# Substitutions in a nanobody directed at an F5/8 type C domain

The starting design is a 122-residue nanobody modelled against an F5/8 type C domain-containing protein from Percomorphaceae. It sits on a patch made mostly of loops, which it touches with all three complementarity-determining regions (CDRs). All structures and outcomes here are computed predictions, not laboratory measurements.

Target sequence: ILYKGDSCSVPLGMENGLIEDRRISASSVNSNWYFGAWSPFFARLNKQGAVNAWQAKYRDMKQWLQVELPDVMKITGIVTQGAKSLGKEMYVTTYTLKYSDNGIHWRDYAEDEDRPIFFGNTDNNEHVKNFIYPPIFSRFIRIIPRTWMGSITLRVELLGCNFE

Starting nanobody: QVQLQESGGGLVQAGGSLRLSCAVSGSGFIIVSTDWYRQAPGKQRELVASLDFDGDTDYADSVKGRFTITRDNAKNTVYLQMNSLKPEDTAVYYCHADVAPLDNLDDVGQYWGQGTQVTVSS

Structure prediction before any mutation:
């Protein structure tokens, strides 16, 4: 009846580095001549620095940030942040989720009638937490920005637990 | 302390070319974006070319295909290559830059040069 993880909302390893850089990828990456690339592996909650987040190269709805977990995990929440650079606030205001067991075949996280749209950030730095109910049981998750302010720019943490 | 100085203006025949330079002097900053504006007598100042931090360019319709903005980040210098010049390109050309101090990269300031005259004769 009770599963291990009834309080299943532990950070899964973006902020603390347990999820290795090589497990974080994206559809595209923006860069500049001085600081270099807004690489996917910078998309870690609370990361600091001049380039401290992932930023997509293009501003369209075809972009995604992908996180591969070390194992199949029960995912119960997501926390997002934007970023600020050179006086510009940049953040994702709404997004959807996709998940996969193999990184190749993707499912939309959706209810029967509607795809849930998650309301994200309204500024560059505050955390916005969304509950994922029902939970996702998966090894791969993609965050799909739908609307944004400035550029598509993300820092994230996944919340959940090991369900075995 | 941040100062912009244009050079390379002058008199040129229609169909000719000029290269404008804008040297950004001072220390402790990075150039975020740069623009060239122009103003003919009795007219409003208009944007001619822009180059942002990511290297993306934009041009006024009247100069597309003829003018090219570039930047040498090592020399803190911005260039405007003007080809196939026409008498209607006659104006004072101004360099404009957004500049961020290295000790506070979010405190972006705007700076203008004093202008350089370009005169295109028929």
């Amino acid at each position: 009846i009770l599963y291990k993880g009834d309080s299943c909302s532990v950070p899964l390893g973006m902020e603390n580095g347990l999820i290795e850089d090589r497990r974080i990828s994206a559809s595209s990456v923006n860069s500049n001549w001085y600081f270099g690339a807004w690489s996917p592996f910078f998309a870690r909650l609370n990361k600091q620095g001049a380039v401290n987040a992932w930023q997509a190269k293009y501003r369209d709805m075809k972009q995604w940030l992908q996180v591969e977990l070390p194992d199949v995990m029960k995912i119960t929440g997501i926390v997002t942040q934007g970023a600020k650079s050179l006086g510009k606030e940049m953040y994702v205001t709404t997004y959807t989720l996709k998940y996969s067991d193999n990184g190749i075949h993707w499912r939309d996280y959706a209810e029967d009638e509607d795809r849930p749209i998650f309301f994200g950030n309204t500024d560059n730095n505050e955390h916005v937490k969304n509950f994922i109910y029902p939970p996702i049981f998966s090894r791969f998750i993609r965050i799909i920005p739908r609307t944004w302010m400035g550029s598509i720019t993300l820092r994230v943490e996944l919340l959940g637990c090991n369900f075995e | 302390q941040v100062q912009l100085q244009e050079s390379g203006g002058g008199l040129v025949q229609a169909g000719g070319s000029l290269r404008l330079s804008c040297a950004v002097s001072g220390s402790g900053f990075i150039i975020v974006s740069t623009d060239w504006y122009r103003q003919a007598p009795g007219k409003q100042r208009e944007l001619v070319a822009s180059l942002d931090f990511d290297g993306d360019t934009d041009y006024a319709d009247s100069v597309k295909g003829r003018f090219t903005i570039t930047r040498d980040n090592a020399k803190n210098t911005v260039y405007l290559q003007m080809n196939s010049l026409k008498p209607e390109d006659t104006a004072v050309y101004y360099c404009h830059a957004d500049v961020a101090p290295l000790d506070n990269l979010d405190d972006v300031g705007q700076y203008w040069g004093q202008g350089t005259q370009v005169t295109v004769s028929s």

Residues are numbered sequentially along each chain, not by an antibody scheme. In CDR2, binder Phe53 lies against target Asn32, Trp33, Tyr34, Phe35 and Leu86. Binder Ile30, Leu102 and Leu105 and framework residues Arg71 and Asn73 also meet that aromatic stretch, while binder Val32, Leu105 and Val108 gather around target Leu86. Binder Asp54 and Asp106 supply hydrogen bonds.

## Round 1: p.Phe53Gly

This substitution removes the binder ring that touches target Asn32 through Phe35 and Leu86. The predicted result is a large regression from the starting design, which is retained.

No reliable placement emerges for the variant. Glycine probably both empties a hydrophobic contact and loosens CDR2.

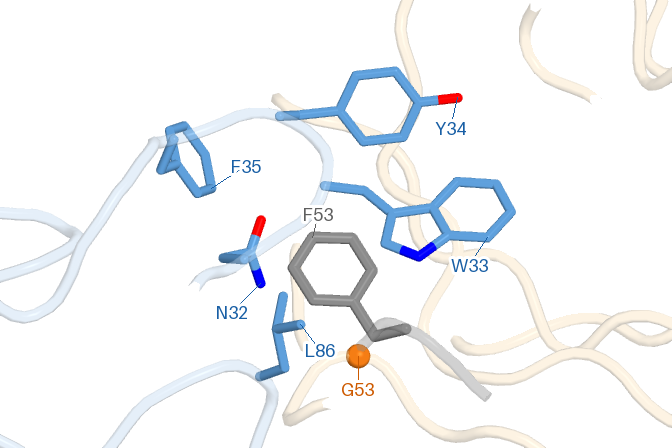
The p.Phe53Gly site, with the old side chain in gray, the new residue in orange, and target Asn32, Trp33, Tyr34, Phe35 and Leu86 in blue. Only one of the repeated predictions is pictured each time, with dashes for its possible hydrogen bonds; the text counts only contacts that most of the models share.

## Round 2: p.Ile30Leu, p.Val32Ala and p.Asp56Trp

In CDR1, Ile30 touches target Tyr34 and Phe35, and Val32 touches target Leu86. Asp56 in CDR2 has no consistent partner. The model suggests that the three substitutions leave affinity higher than before, and all are carried forward.

Binder Leu30 adds contact with target Trp33, and Ala32 still reaches target Leu86. Binder Trp56 lies against target Lys57, Tyr58 and Arg59 and hydrogen-bonds to Ser151. Binder Asp52 gains a salt bridge to target Lys88, although some CDR3 contacts lapse. The surface newly covered by tryptophan may help, but this round cannot apportion credit.

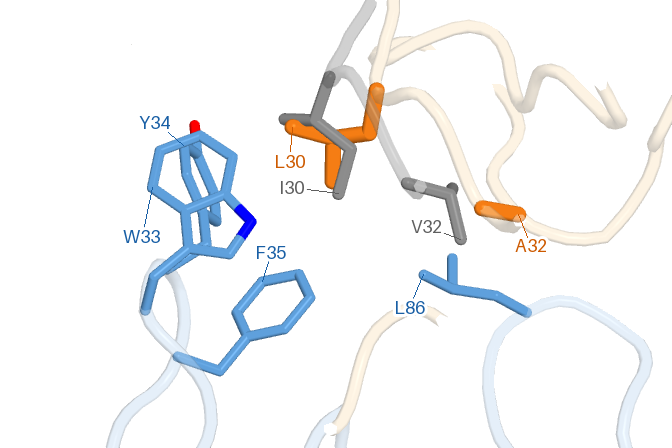
The p.Ile30Leu and p.Val32Ala sites with target Trp33, Tyr34, Phe35 and Leu86.

## Round 3: p.Asp54Tyr

Asp54 in CDR2 hydrogen-bonds to target Asn32 and Trp38 and, through its backbone, to target Asn30. Carrying tyrosine here, the binder is expected to attach less firmly, so the round 2 design stands.

The ring rests against target Asn32, Trp38 and Ser85 and hydrogen-bonds to Ser85. However, the original hydrogen bonds disappear, as does the bridge from binder Asp52 to target Lys88. A compact polar residue seems better suited to this network.

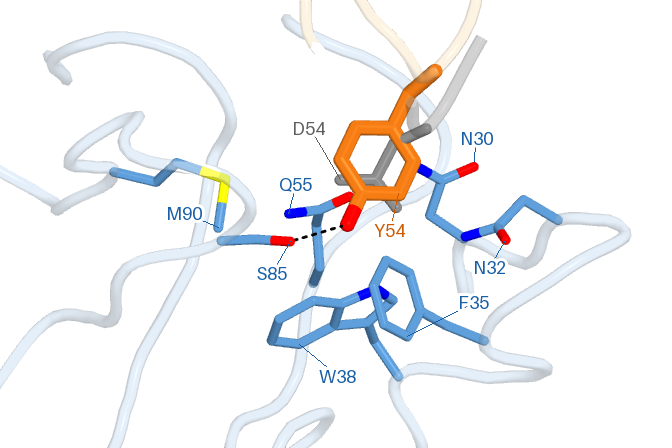
The p.Asp54Tyr site among target residues including Asn30, Asn32, Trp38 and Ser85.

## Round 4: p.Leu30Phe, p.Asp52Glu and p.Leu102Phe

Binder Leu30 contacts target Trp33 through Phe35, Asp52 in CDR2 pairs with target Lys88, and Leu102 in CDR3 only grazes target Tyr34. The predicted interface is far worse than that of the best design so far, and none of the three is kept.

The complex cannot be modelled with confidence. An added ring might crowd the target's aromatic loop, but the individual effects are not separated.

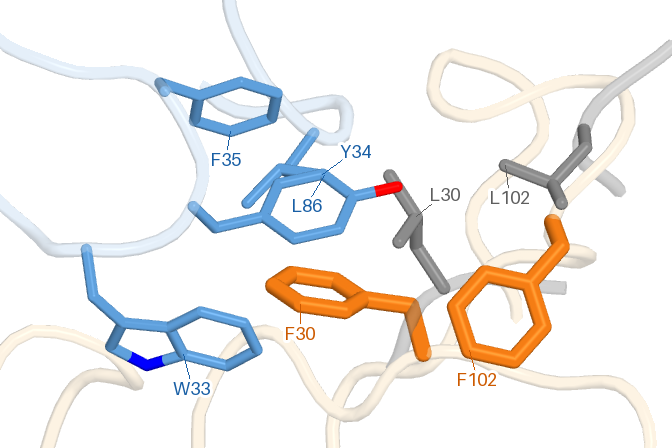
The p.Leu30Phe and p.Leu102Phe sites with target Trp33, Tyr34, Phe35 and Leu86.

## Round 5: p.Phe53Gln and p.Val108Trp

Binder Phe53 spans the target's aromatic loop and Leu86, and Val108 in CDR3 touches the same leucine. The pair is computed to be a large regression from the best design so far and is discarded.

The binding position is uncertain. Replacing a hydrophobic ring with an amide, adding bulk beside target Leu86, or both could be responsible.

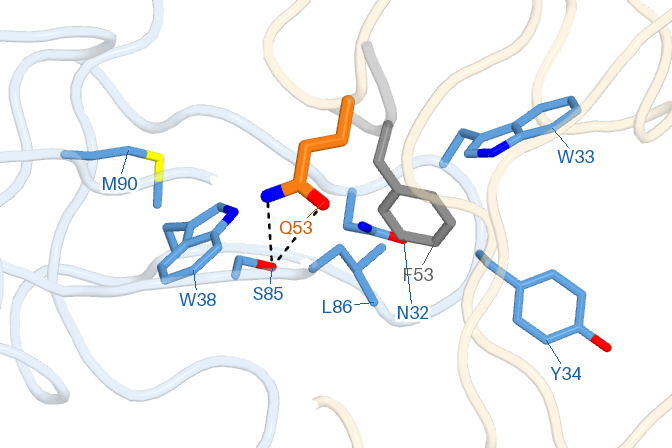
The p.Phe53Gln site among target residues including Asn32, Trp33, Tyr34 and Leu86.

## Round 6: p.Asp52Glu and p.Asp103Ser

Binder Asp52 forms a salt bridge with target Lys88, whereas Asp103 in CDR3 makes no lasting contact. Modelling suggests that these substitutions raise affinity, and both join the best design so far.

Binder Glu52 pairs with both Arg59 and Lys88 of the target, and binder Asp54 also gains a bridge to that arginine. Binder Ser103 remains without a steady partner. Glutamate's extra methylene plausibly brings both positive groups within reach, although removing a charge from CDR3 may contribute too.

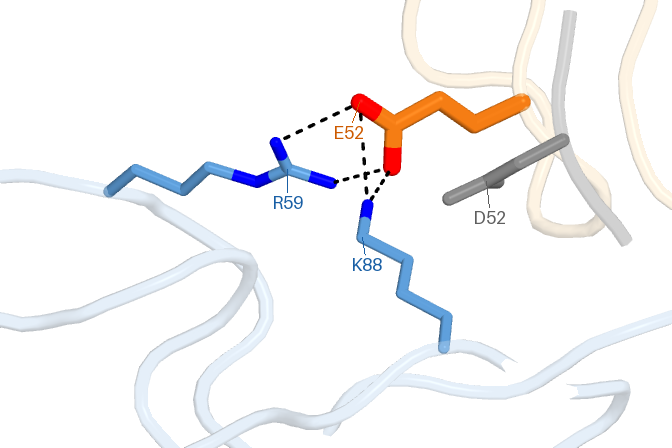
The p.Asp52Glu site with target Arg59 and Lys88.

## Round 7: p.Asp54Asn

Binder Asp54 now hydrogen-bonds to target Asn30 and pairs with target Arg59. With the similarly sized but neutral asparagine, the binder is predicted to attach more firmly, and the substitution is kept.

The nanobody shifts. Its Asn54 touches and hydrogen-bonds to target Trp38 and makes a backbone hydrogen bond to target Asn30. Binder Ile31 and Ser33 gain hydrogen bonds to target Tyr34 and Lys88, respectively, while binder Glu52 loses both salt bridges. An amide can donate as well as accept hydrogen bonds, which may permit a fit that outweighs the lost charge pairs.

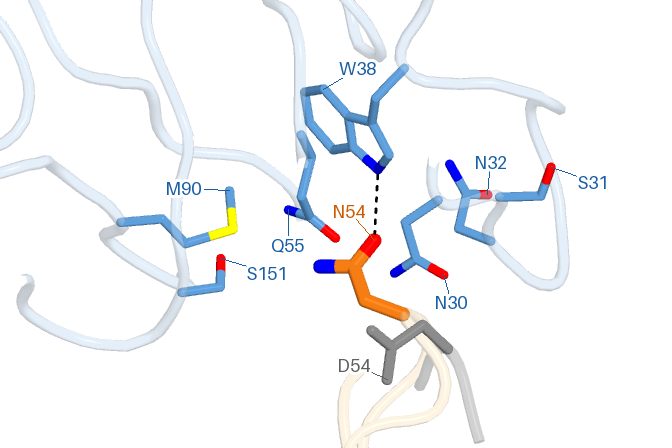
The p.Asp54Asn site among target residues including Asn30, Asn32 and Trp38.

## Round 8: p.Leu30Phe

In the shifted arrangement, Leu30 in CDR1 touches target Tyr34, Phe35 and Leu86. With phenylalanine, the modelled interface is much poorer than that of the best design so far, so leucine stays.

No dependable binding geometry is found. The space probably accepts a branched aliphatic chain more readily than a broad, rigid ring. This substitution may also have contributed to the result in round 4.

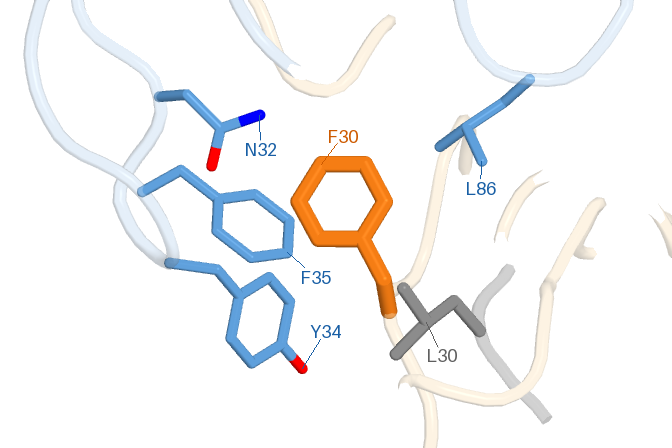
The p.Leu30Phe site with target Asn32, Tyr34, Phe35 and Leu86.

## Round 9: p.Trp56Ala

Trp56 in CDR2 covers target Asn30, Gln55, Lys57, Tyr58, Arg59 and Ser151. The model suggests that alanine leaves affinity far lower than before, and tryptophan is retained.

Alanine holds no steady contact, and the binder moves, losing the hydrogen bonds of its Ile31 and Ser33. Binder Glu52 regains its bridge to target Arg59, evidently without compensating. The indole appears to be an anchor, its flat face suited to lying along long polar side chains.

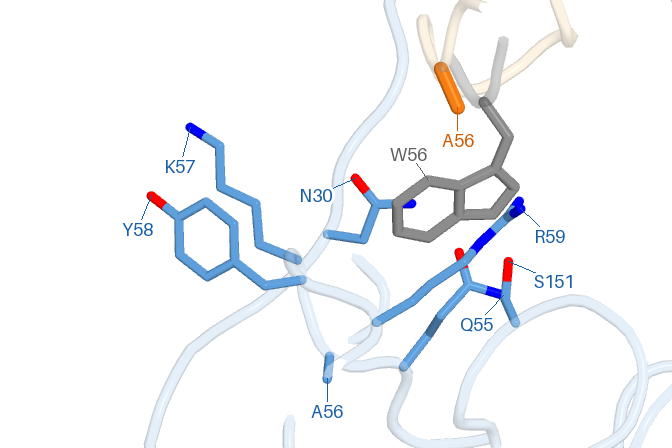
The p.Trp56Ala site among target residues including Gln55, Lys57, Tyr58, Arg59 and Ser151.

## Round 10: p.Phe53Arg

Binder Phe53 now sits among target Asn32, Trp33, Tyr34, Ser85, Leu86 and Lys88, with a backbone-to-backbone hydrogen bond to Trp33. Carrying arginine instead, the binder is expected to attach much less firmly, and the change is dropped.

The variant has no trustworthy modelled position. A positive charge is probably costly in this partly hydrophobic site, particularly beside target Lys88.

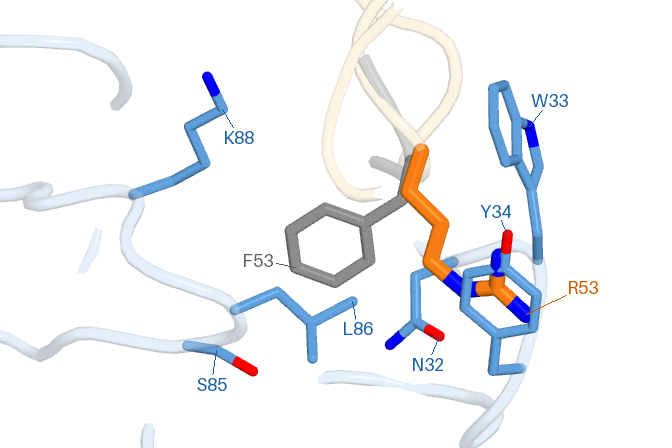
The p.Phe53Arg variant overlaid on the earlier design's pose, with target Asn32, Trp33, Tyr34, Ser85, Leu86 and Lys88.

## Round 11: p.Phe53Leu, p.Asn54Phe and p.Trp56Arg

These CDR2 positions meet, respectively, the target's aromatic loop and Leu86, its Asn30 and Trp38, and its segment around Lys57 to Arg59. The computed interface is far worse than that of the best design so far, which remains the round 7 design.

The prediction is too uncertain to assign contacts. Reduced packing at binder position 53, excess bulk at 54 and charge repulsion at 56 are all plausible causes, but none is isolated.

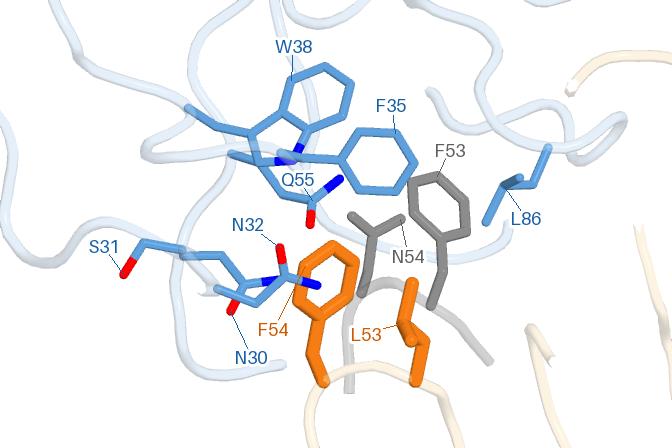
The p.Phe53Leu and p.Asn54Phe sites among target residues including Asn30, Asn32, Trp38 and Leu86.

## Round 12: p.Val108Phe

Val108 in CDR3 rests against target Leu86. Phenylalanine here is predicted to be a large regression from the best design so far and is not adopted.

The ring reaches target Leu86 and Gly87, but binder Ile31 and Ser33 lose their hydrogen bonds, and binder Leu51 leaves target Trp33. Although other contacts appear, the added bulk seems to disturb the fit well beyond CDR3.

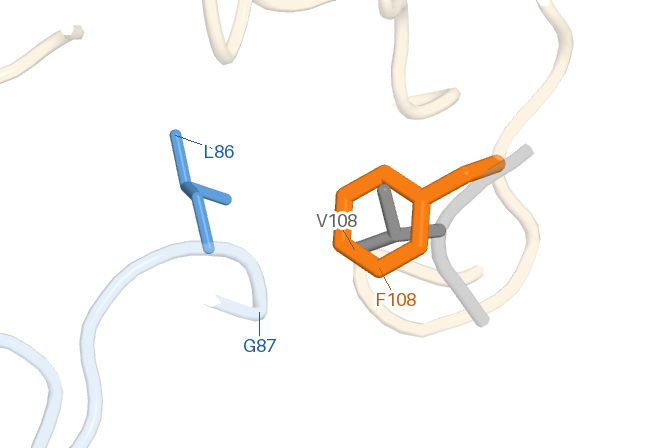
The p.Val108Phe site with target Leu86 and Gly87.

## Round 13: p.Leu30Asn, p.Ala32Gly and p.Phe53Tyr

Binder Leu30, Ala32 and Phe53 all touch target Leu86, and the first and last also meet target Tyr34. The model puts affinity far lower than before, so all three substitutions are set aside.

No convincing complex is obtained. Each change adds polarity or removes nonpolar surface, so together they may undo the cluster around target Leu86. The effect of tyrosine alone remains unknown.

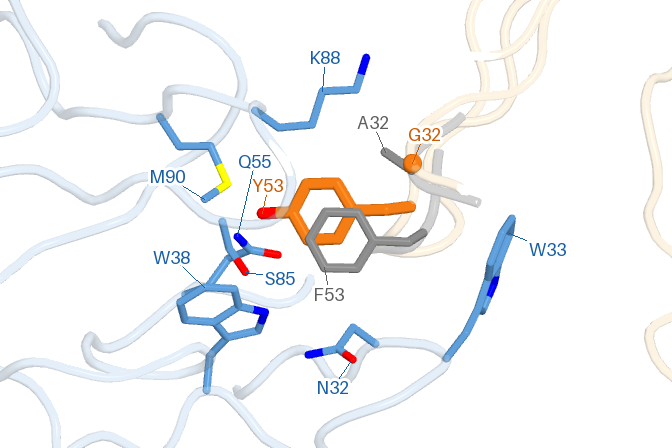
The p.Phe53Tyr and p.Ala32Gly sites overlaid on the earlier design's pose, with target residues including Asn32, Trp33, Ser85 and Lys88.

## Round 14: p.Ile31Leu

Ile31 in CDR1 hydrogen-bonds through its backbone to target Tyr34. With leucine, the binder is predicted to attach far less firmly, and isoleucine stays.

Binder Leu31 has no persistent target contact. The hydrogen bonds from binder Ser33 to target Lys88 and from binder Phe53 to target Trp33 also disappear. The contacts do not show why an isomer matters so much, but isoleucine's branching close to the backbone may help shape CDR1.

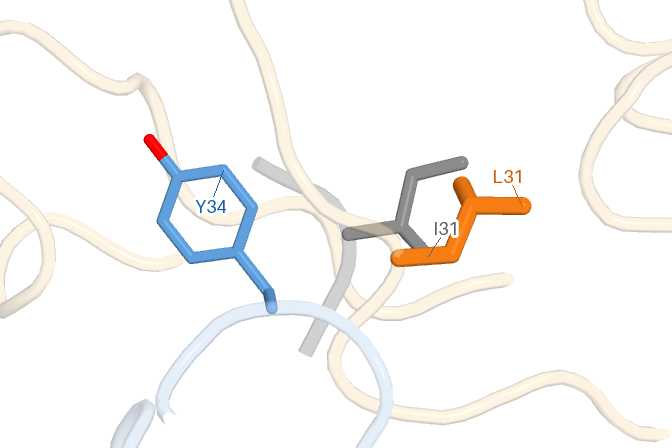
The p.Ile31Leu site with target Tyr34.

## Round 15: p.Phe53Trp

This substitution enlarges the binder ring lying between target Asn32 to Tyr34 and target Ser85, Leu86 and Lys88. The predicted interface is much worse than that of the best design so far, and phenylalanine is kept.

Tryptophan preserves the backbone bond to target Trp33 and additionally reaches target Phe35, Trp38 and Val51, but no longer touches Lys88. Binder Ser33 also loses its bond to that lysine, and binder Thr57 and Asp58 lose theirs to target Arg59. The larger ring probably gains local contact at the expense of the surrounding polar interactions.

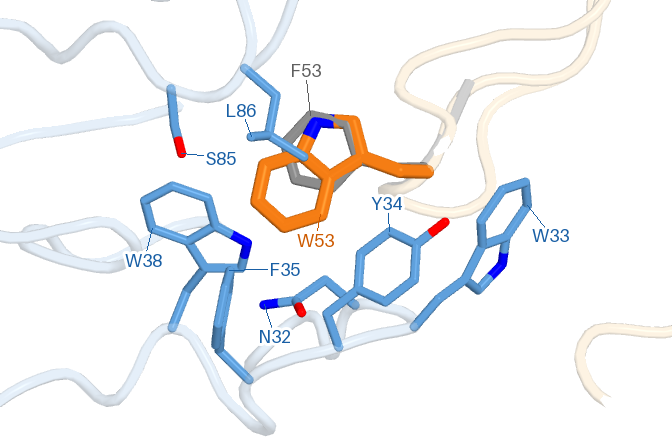
The p.Phe53Trp site among target residues including Trp33, Tyr34, Phe35, Trp38 and Leu86.

## The design with p.Ile30Leu, p.Val32Ala, p.Asp52Glu, p.Asp54Asn, p.Asp56Trp and p.Asp103Ser

The best design overall is that of round 7, which includes the substitutions from rounds 2 and 6. It is predicted to bind far better than the starting nanobody, and its interface is modelled with confidence.

Final nanobody: QVQLQESGGGLVQAGGSLRLSCAVSGSGFLIASTDWYRQAPGKQRELVASLEFNGWTDYADSVKGRFTITRDNAKNTVYLQMNSLKPEDTAVYYCHADVAPLSNLDDVGQYWGQGTQVTVSS

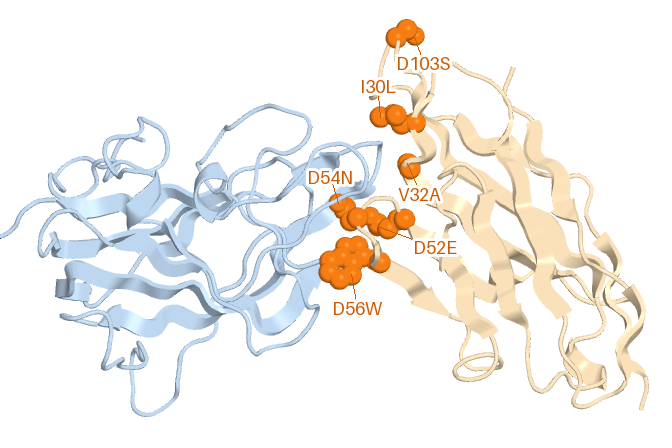
The whole final complex, with the target in pale blue, the binder in pale orange and the side chains that differ from the start as orange spheres.

The predictions favor an interface carried by two aromatic residues in CDR2. Binder position 53 prefers phenylalanine between the target's aromatic loop and Leu86, where glycine, arginine and tryptophan each fare far worse. Position 56 favors tryptophan along target Lys57 to Arg59. Between them, position 54 favors a compact polar side chain, with asparagine ahead of aspartate and tyrosine behind it. Glutamate at 52 is compatible with this arrangement, but its benefit is not isolated, and the final salt bridges run instead from binder Asp58 to target Arg59 and from binder Asp98 to target Lys88.

Around target Leu86, the favored design uses modest aliphatic side chains at binder positions 30, 32, 105 and 108, and it keeps isoleucine at neighboring position 31. The predictions argue against phenylalanine at 30 or 108, leucine at 31 and trimming position 56 to alanine. They favor added bulk where it covers unused target surface, and disfavor it where it disrupts the hydrogen bonds around an already occupied site.